# Tuning a nanobody against Plasmodium mitochondrial ribosomal protein S6-2

The target is mitochondrial ribosomal protein S6-2 from Plasmodium.

Target sequence: MVLYESYIALNKHIKKDDVKNLMKNFNFIVNKHNGNIISINDLGWRKFAFCIKKPNVGTFHFGRFYCITFYSNGKSIKDLNEFFHSNTFILRFLNVKMKYRSNFLVAPFSYINE

Starting nanobody, numbered sequentially along the chain: DVQLQESGGGSVQAGGSLTLSCTASGLSFKYHNPGWYRQAPGKERELIATIFVSGLEVYKDSVQGRFIITRDNTGDNTKSTVTLQMNRLKPEDTAVYYCNTFNTRTLEKTWGQGTRVTVSS

Here is the predicted structure of the unmutated complex.
């Protein structure tokens, strides 16, 4: 079991119910592999360093960022990647494996090339 | 050492309601994400509801809208209770129900011993 952080950037049009459903699915994926979510941190609206173009949807300059900290294994990462790729609200995501426990588990997106 | 004790299980007819309770001795849920799991005979234990430190509640689709998870932290932080209100029960809900909690600071899980729920047609 290892600590992970998932950073996800969500479409500006996402609704509260869709965020809740995303977090529900995240929780069940992690739990399926005997892991647990530690925290869900809303990092707010952030500008991308380079805009994101989604074919037949549009171009995005901003996203709503979350950091989900969790304790699990690589099987969760495989399933989360499949979930993230299939989710139309997710513009970008990044999973970070932490080698050691840290009292500061949240890596801030305090800025992205402004 | 933390111990979880479930209560409130029993037999009920389909369409009925039960309230399960899980009491933790010697801890506060302040830094915990408690939840309920169930295991039907011959099946794997499955997560059905979690309530996070933030107050966010998430449910398995099959119980969404029928089950309500709540928690209560008693003021002196020595006793905490998490509750599962189960409404409109179906025979498929027959299982042993387990309380669980995850300590977000120590990364440790604690399980209760389980309470049996039987829903008859």

Every structure and binding outcome here is a computer prediction, not a laboratory measurement.

## CDR2 and the target's helical face

The binder's E57, in CDR2, has no stable contact with the target. What happens when E57→D shortens it by one carbon?

Prediction: The mutant scores above the starting design and becomes the current lead, so D57 is carried forward. It forms a salt bridge and a backbone hydrogen bond with target K20. Since the charge is unchanged, the gain probably comes from better placement of the acid beside the lysine.

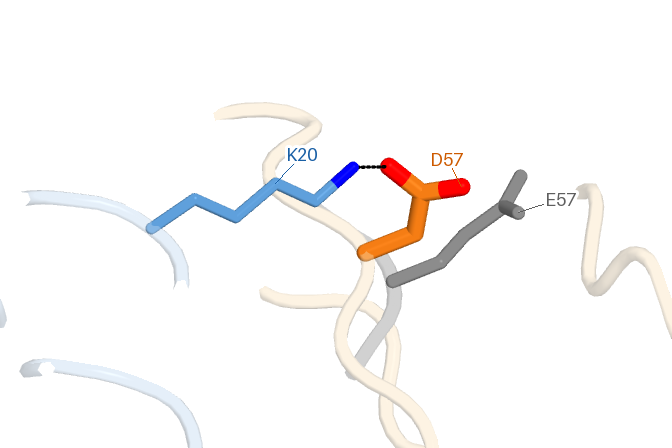
E57→D beside target K20, with the old side chain in gray, the new one in orange and the target's residues in blue. These views use one predicted model apiece and draw its polar contacts as dashes; the discussion ignores those that don't recur across predictions.

Next door, the binder's V58 rests against K24 and N27 on the target's helical face. How does a second aspartate, V58→D, fare here?

Prediction: Modelled affinity falls sharply, and the binder has no reliable placement on the target. Although lysine ends in a positive charge, its stem is hydrocarbon. Valine probably covers that stem, in a spot where an acid would pay heavily for shedding water.

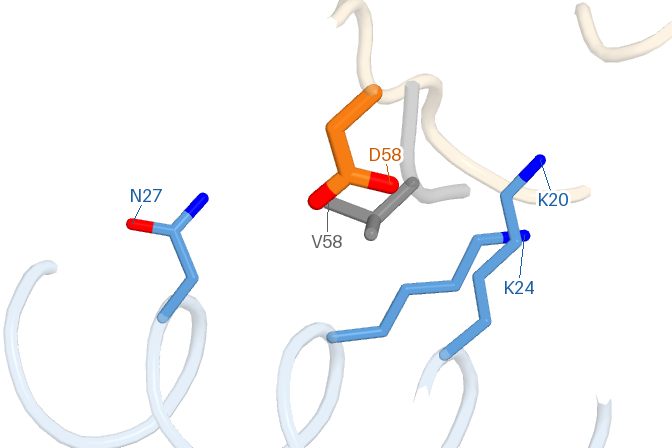
V58→D with target K20, K24 and N27.

## The loops around the target's strands

In CDR3, the binder's F102 lies against the target strand residues N36 and I38. What does F102→L, which is still hydrophobic but lacks the ring, do?

Prediction: This mutant scores below the current lead. Leucine keeps the contact with N36 but loses I38, suggesting that the ring's reach matters. A new hydrogen bond from binder N33 to the backbone of target I38 is not enough to compensate.

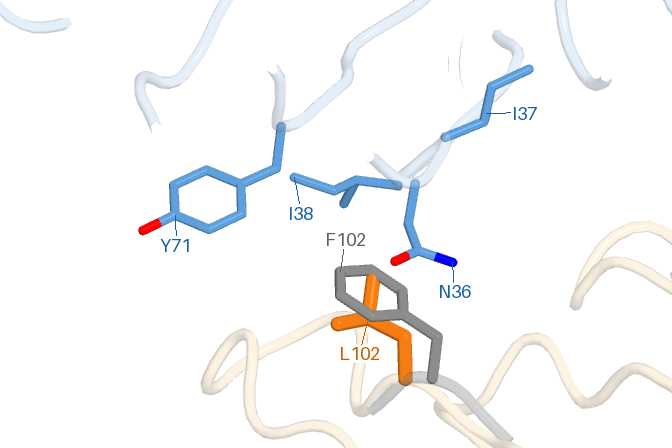
F102→L among target N36, I37, I38 and Y71.

The binder's L56, in CDR2, leans on target K20. What if L56→R puts a long, positive side chain there?

Prediction: There is a large fall in predicted affinity. The binder adopts a different pose, with R56 hydrogen bonding to target Y71 and lying against it. Repulsion from K20, together with the loss of a nonpolar contact, may disfavor the original arrangement.

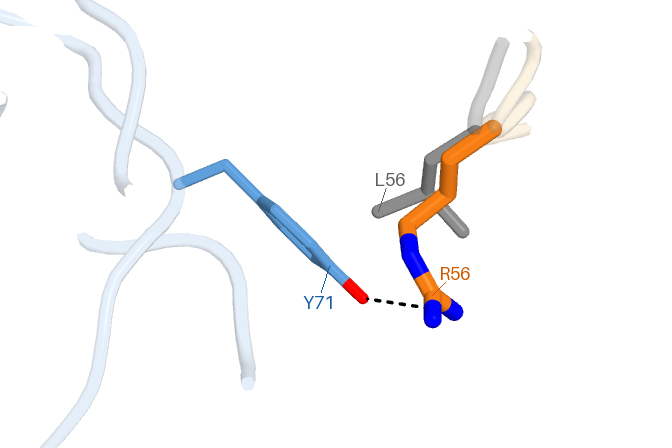
L56→R near target Y71, with the old binder superimposed on the new pose.

In CDR1, the binder's N33 hydrogen bonds to the backbone of target I37. What comes of N33→L, similar in size but nonpolar?

Prediction: Expected affinity falls. Leucine touches target I38, but its side chain cannot make the hydrogen bond. That bond appears to be worth more here than extra hydrophobic contact.

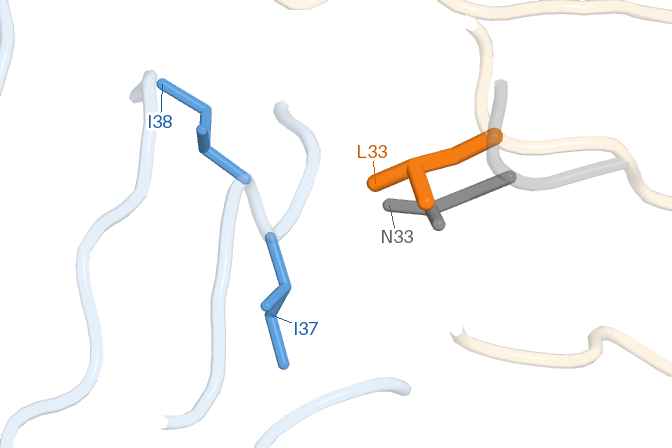
N33→L beside target I37 and I38.

The binder's S54, in CDR2, has no lasting partner on the target. How does the larger, hydrophobic side chain of S54→I change things?

Prediction: The design scores below the current lead. I54 reaches target I40, and binder N33 gains a hydrogen bond to the backbone of target I38. These added contacts do not explain the decline.

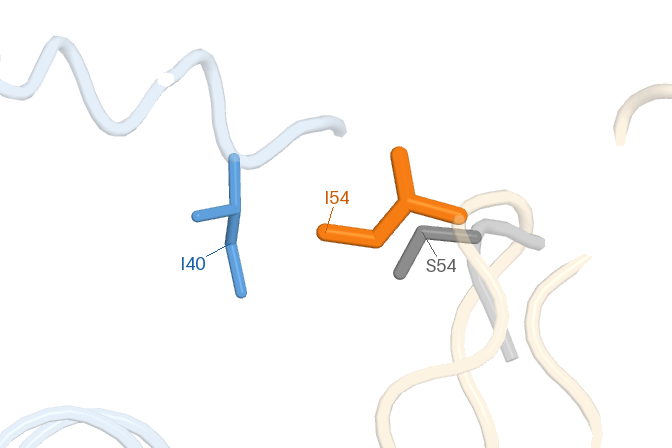
S54→I next to target I40.

Return to the binder's F102, whose ring spans target N36 and I38. What about the compact, branched side chain of F102→V?

Prediction: Computed affinity falls. Like leucine, valine touches N36 and loses I38. Both results suggest that a smaller aliphatic group cannot cover the surface that the flat ring does.

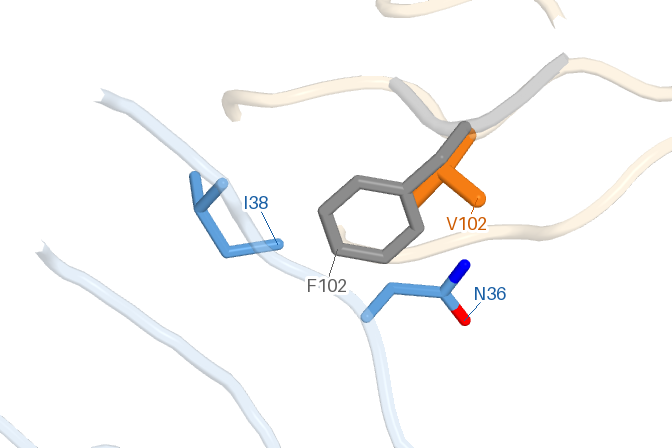
F102→V with target N36 and I38, the old binder overlaid on the new pose.

The binder's T104, also in CDR3, sits against target I38 too. What follows when T104→F brings in another ring?

Prediction: The mutant comes in below the current lead. The new ring contacts target I38 and F109, while binder F102 and L107 both lose their hold on I38. The bulkier residue seems to crowd its own neighbors off a patch they had shared.

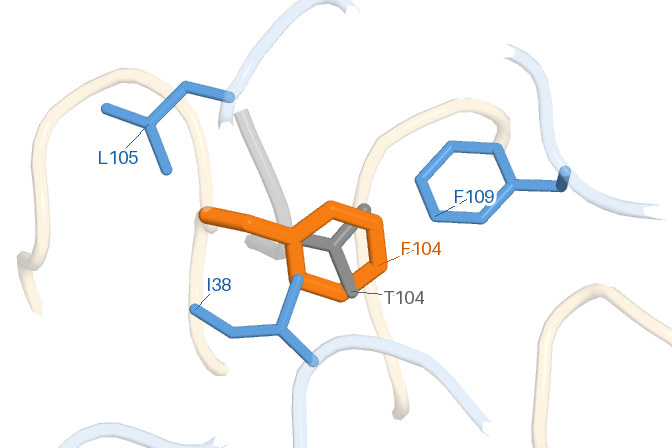
T104→F with target I38, L105 and F109.

## Where helix, loop and strand meet

The binder's F52, in CDR2, touches target N27 on the helical face and I37 and I40 on the strand side. What is the effect of F52→T, a small, polar replacement?

Prediction: Modelled affinity drops steeply, and no trustworthy pose emerges. Threonine is probably too short to fill the space between helix and strand, though there are no dependable contacts to confirm this.

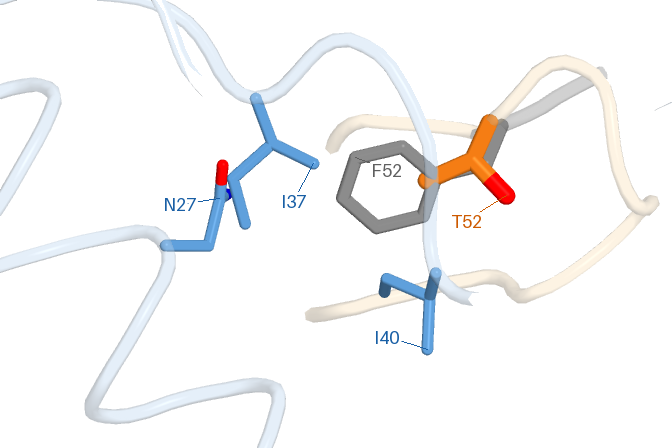
F52→T with target N27, I37 and I40, the mutant overlaid on the earlier design's pose.

In CDR3, the binder's K109 hydrogen bonds to target N36 and to the backbone of the target loop residue N34. How does K109→S, still polar but short and neutral, compare?

Prediction: It scores below the current lead. The binder sits differently, with S109 bonding to the backbone of target I40. Serine likely lacks the reach to maintain lysine's original bonds.

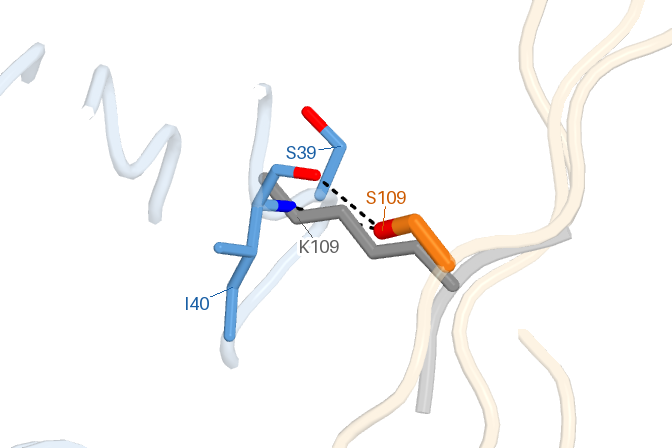
K109→S near target S39 and I40, with the old binder superimposed on the new pose.

Consider again the hydrogen bond from binder N33 to the backbone of target I37. What does a flexible methionine, N33→M, do in its place?

Prediction: The mutant lands far below the current lead. Methionine only grazes target I37 and I38, and target N27 loses both its hydrogen bond with binder T50 and its contact with binder V58. Taken with the leucine result, this suggests that the asparagine's polar amide helps seat the binder.

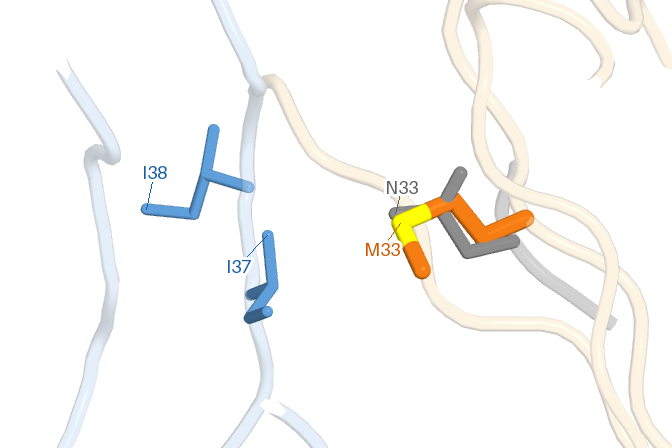
N33→M beside target I37 and I38.

The binder's R105, in CDR3, makes no persistent contact with the target. Does removing its charge with R105→L matter?

Prediction: Expected affinity falls a long way, and the binding pose becomes uncertain. Direct contacts offer no explanation. Arginine might support the loop's shape or the binder's charge balance, but that is conjecture.

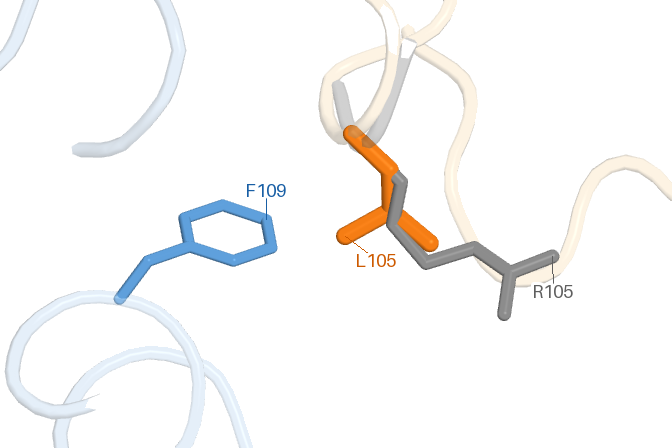
R105→L with target F109, the mutant overlaid on the earlier design's pose.

Back at binder K109, with its hydrogen bonds to target N34 and N36, what does the hydrophobic mutation K109→I bring?

Prediction: This design scores far below the current lead and cannot be placed on the target with confidence. Isoleucine's side chain forms no hydrogen bonds, which may be why it fares even worse than serine at this polar site.

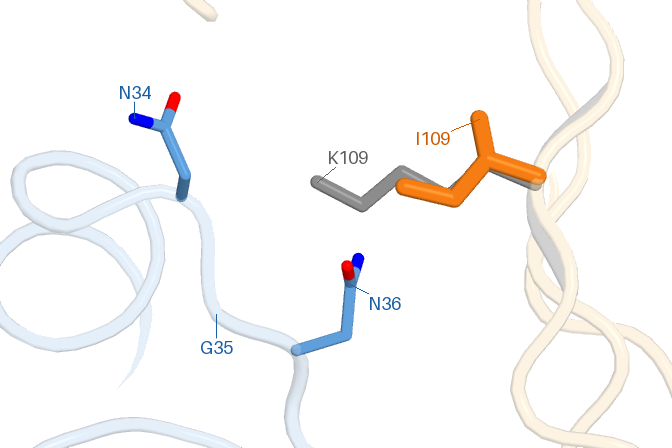
K109→I with target N34, G35 and N36, the mutant overlaid on the earlier design's pose.

The ring of binder F52 meets target N27, I37 and I40. What happens with F52→Q, which is polar like threonine but longer?

Prediction: Computed affinity falls heavily, again without a well-defined pose. Extra length evidently does not replace the ring, pointing to a need for its broad, nonpolar surface.

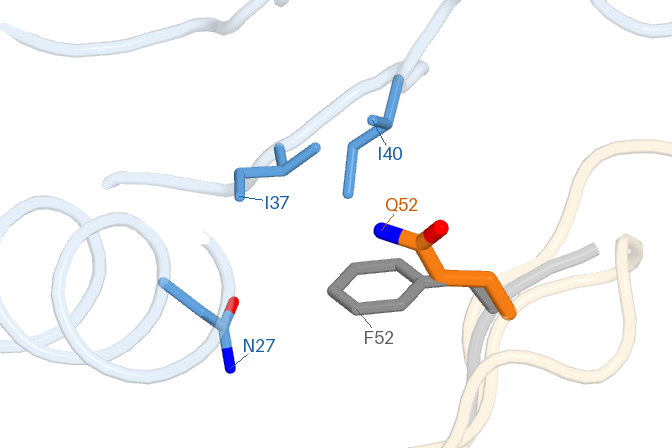
F52→Q with target N27, I37 and I40, the mutant overlaid on the earlier design's pose.

Suppose the binder keeps that ring, which touches target N27, I37 and I40, and adds only a hydroxyl. Where does F52→Y land?

Prediction: It scores far below the current lead. Tyrosine hydrogen bonds to N27 and still touches I37, but loses I40. Binder V58 also parts from target N27, and binder K109 loses its bond to target N36. Accommodating the hydroxyl may shift the surrounding interface, consistent with a site that suits none of the more polar replacements tried.

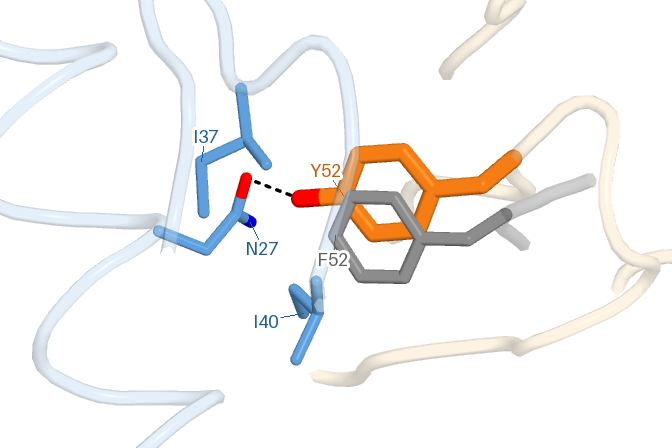
F52→Y among target N27, I37 and I40.

## The CDR2 and CDR3 flanks

The binder's L56 lies against the positively charged target K20. What does a negative charge, L56→E, do there?

Prediction: Modelled affinity falls. The binder takes another pose, in which E56 hydrogen bonds to target Y71 and S102 and presses against both of them and target F104. Either charge at this position changes the pose, so the original arrangement probably prefers a nonpolar residue.

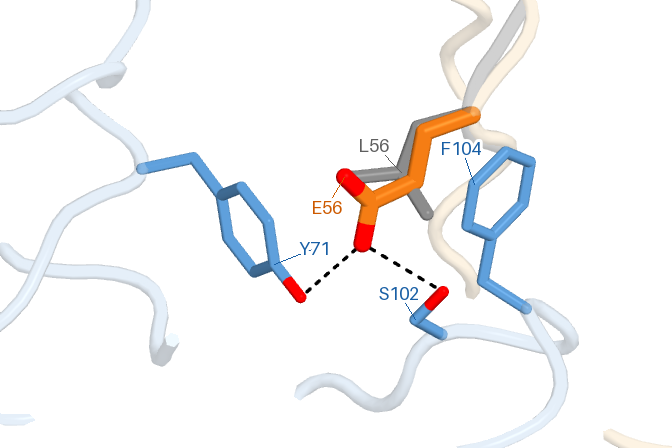
L56→E with target Y71, S102 and F104, the old binder superimposed on the new pose.

Binder K109 donates hydrogen bonds to target N36 and the backbone of target N34. What if K109→R keeps the charge but changes the group that carries it?

Prediction: The mutant scores below the current lead. Arginine bonds to the backbone of target G35 instead, and binder F102 loses contact with target I38. Alongside serine and isoleucine, this suggests that the site favors lysine's particular length and compact charged tip.

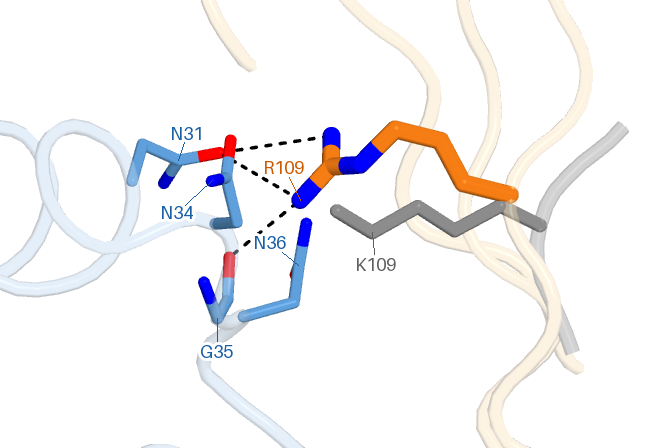
K109→R near target N31, N34, G35 and N36.

The binder's V58 contacts target K24 and N27. What results when V58→L lengthens this nonpolar side chain?

Prediction: Expected affinity rises, and the mutant becomes the current lead. Leucine keeps both contacts and extends to target K20 and M23. Elsewhere, binder N33 gains a hydrogen bond to the backbone of target I38, while binder F52 loses contact with target N27. Fuller hydrophobic coverage of the helical face is the likely benefit, which also fits the poor showing of aspartate here.

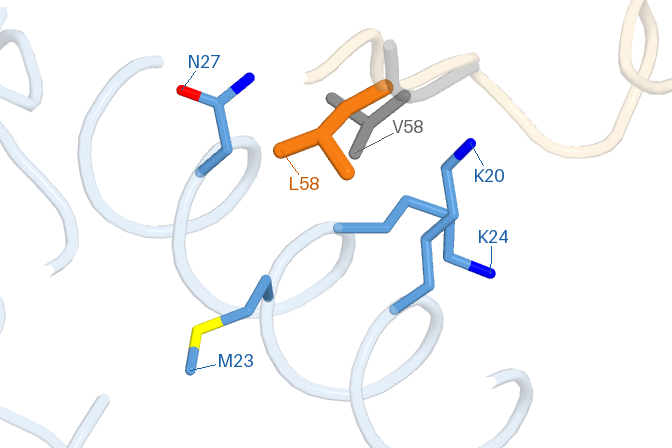
V58→L with target K20, M23, K24 and N27.

## The whole interface

The best design overall carries E57→D/V58→L. It scores far above the starting nanobody, and its interface is predicted with confidence.

Final sequence: DVQLQESGGGSVQAGGSLTLSCTASGLSFKYHNPGWYRQAPGKERELIATIFVSGLDLYKDSVQGRFIITRDNTGDNTKSTVTLQMNRLKPEDTAVYYCNTFNTRTLEKTWGQGTRVTVSS

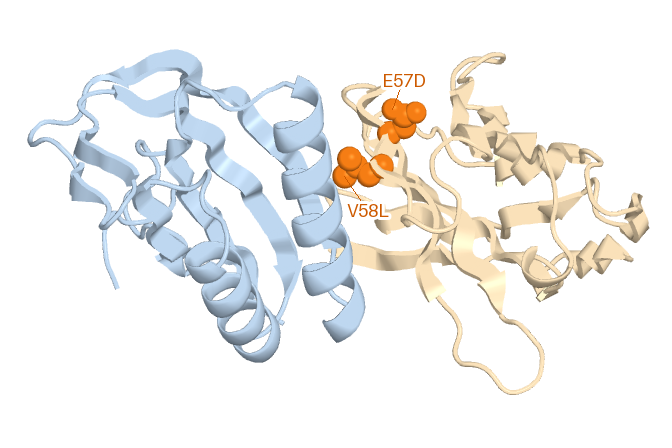
The final complex, with the target in pale blue, the binder in pale orange and the side chains from E57→D/V58→L as orange spheres.

So what does this target want from a binder? On its helical face, the predictions favor a short acid at binder position 57 to pair with target K20, and a leucine at position 58 to cover target K20, M23, K24 and N27. Binder T50 adds a hydrogen bond to target N27. The framework takes part too: Y37 bonds to target N31, L47 and K60 lie against target F28, and D61 forms a salt bridge with target K24. Neither T50 nor these framework residues are varied here, so their preferences remain open.

Along the target's strands and loop, the predictions favor asparagine at binder position 33 and lysine at 109 for hydrogen bonds to the target backbone. They also favor phenylalanine at 52, against target I37, and at 102, across target N36, I38 and Y71. A small residue such as threonine at 104 appears to leave room for binder F102 and L107 to share target I38.

The predictions disfavor charge at binder position 56, an acid at 58, polar replacements at 52, nonpolar ones at 33, smaller side chains at 102 and extra bulk at 54 or 104. They also argue for keeping K109, and for caution with R105, which seems to matter despite having no stable target contact.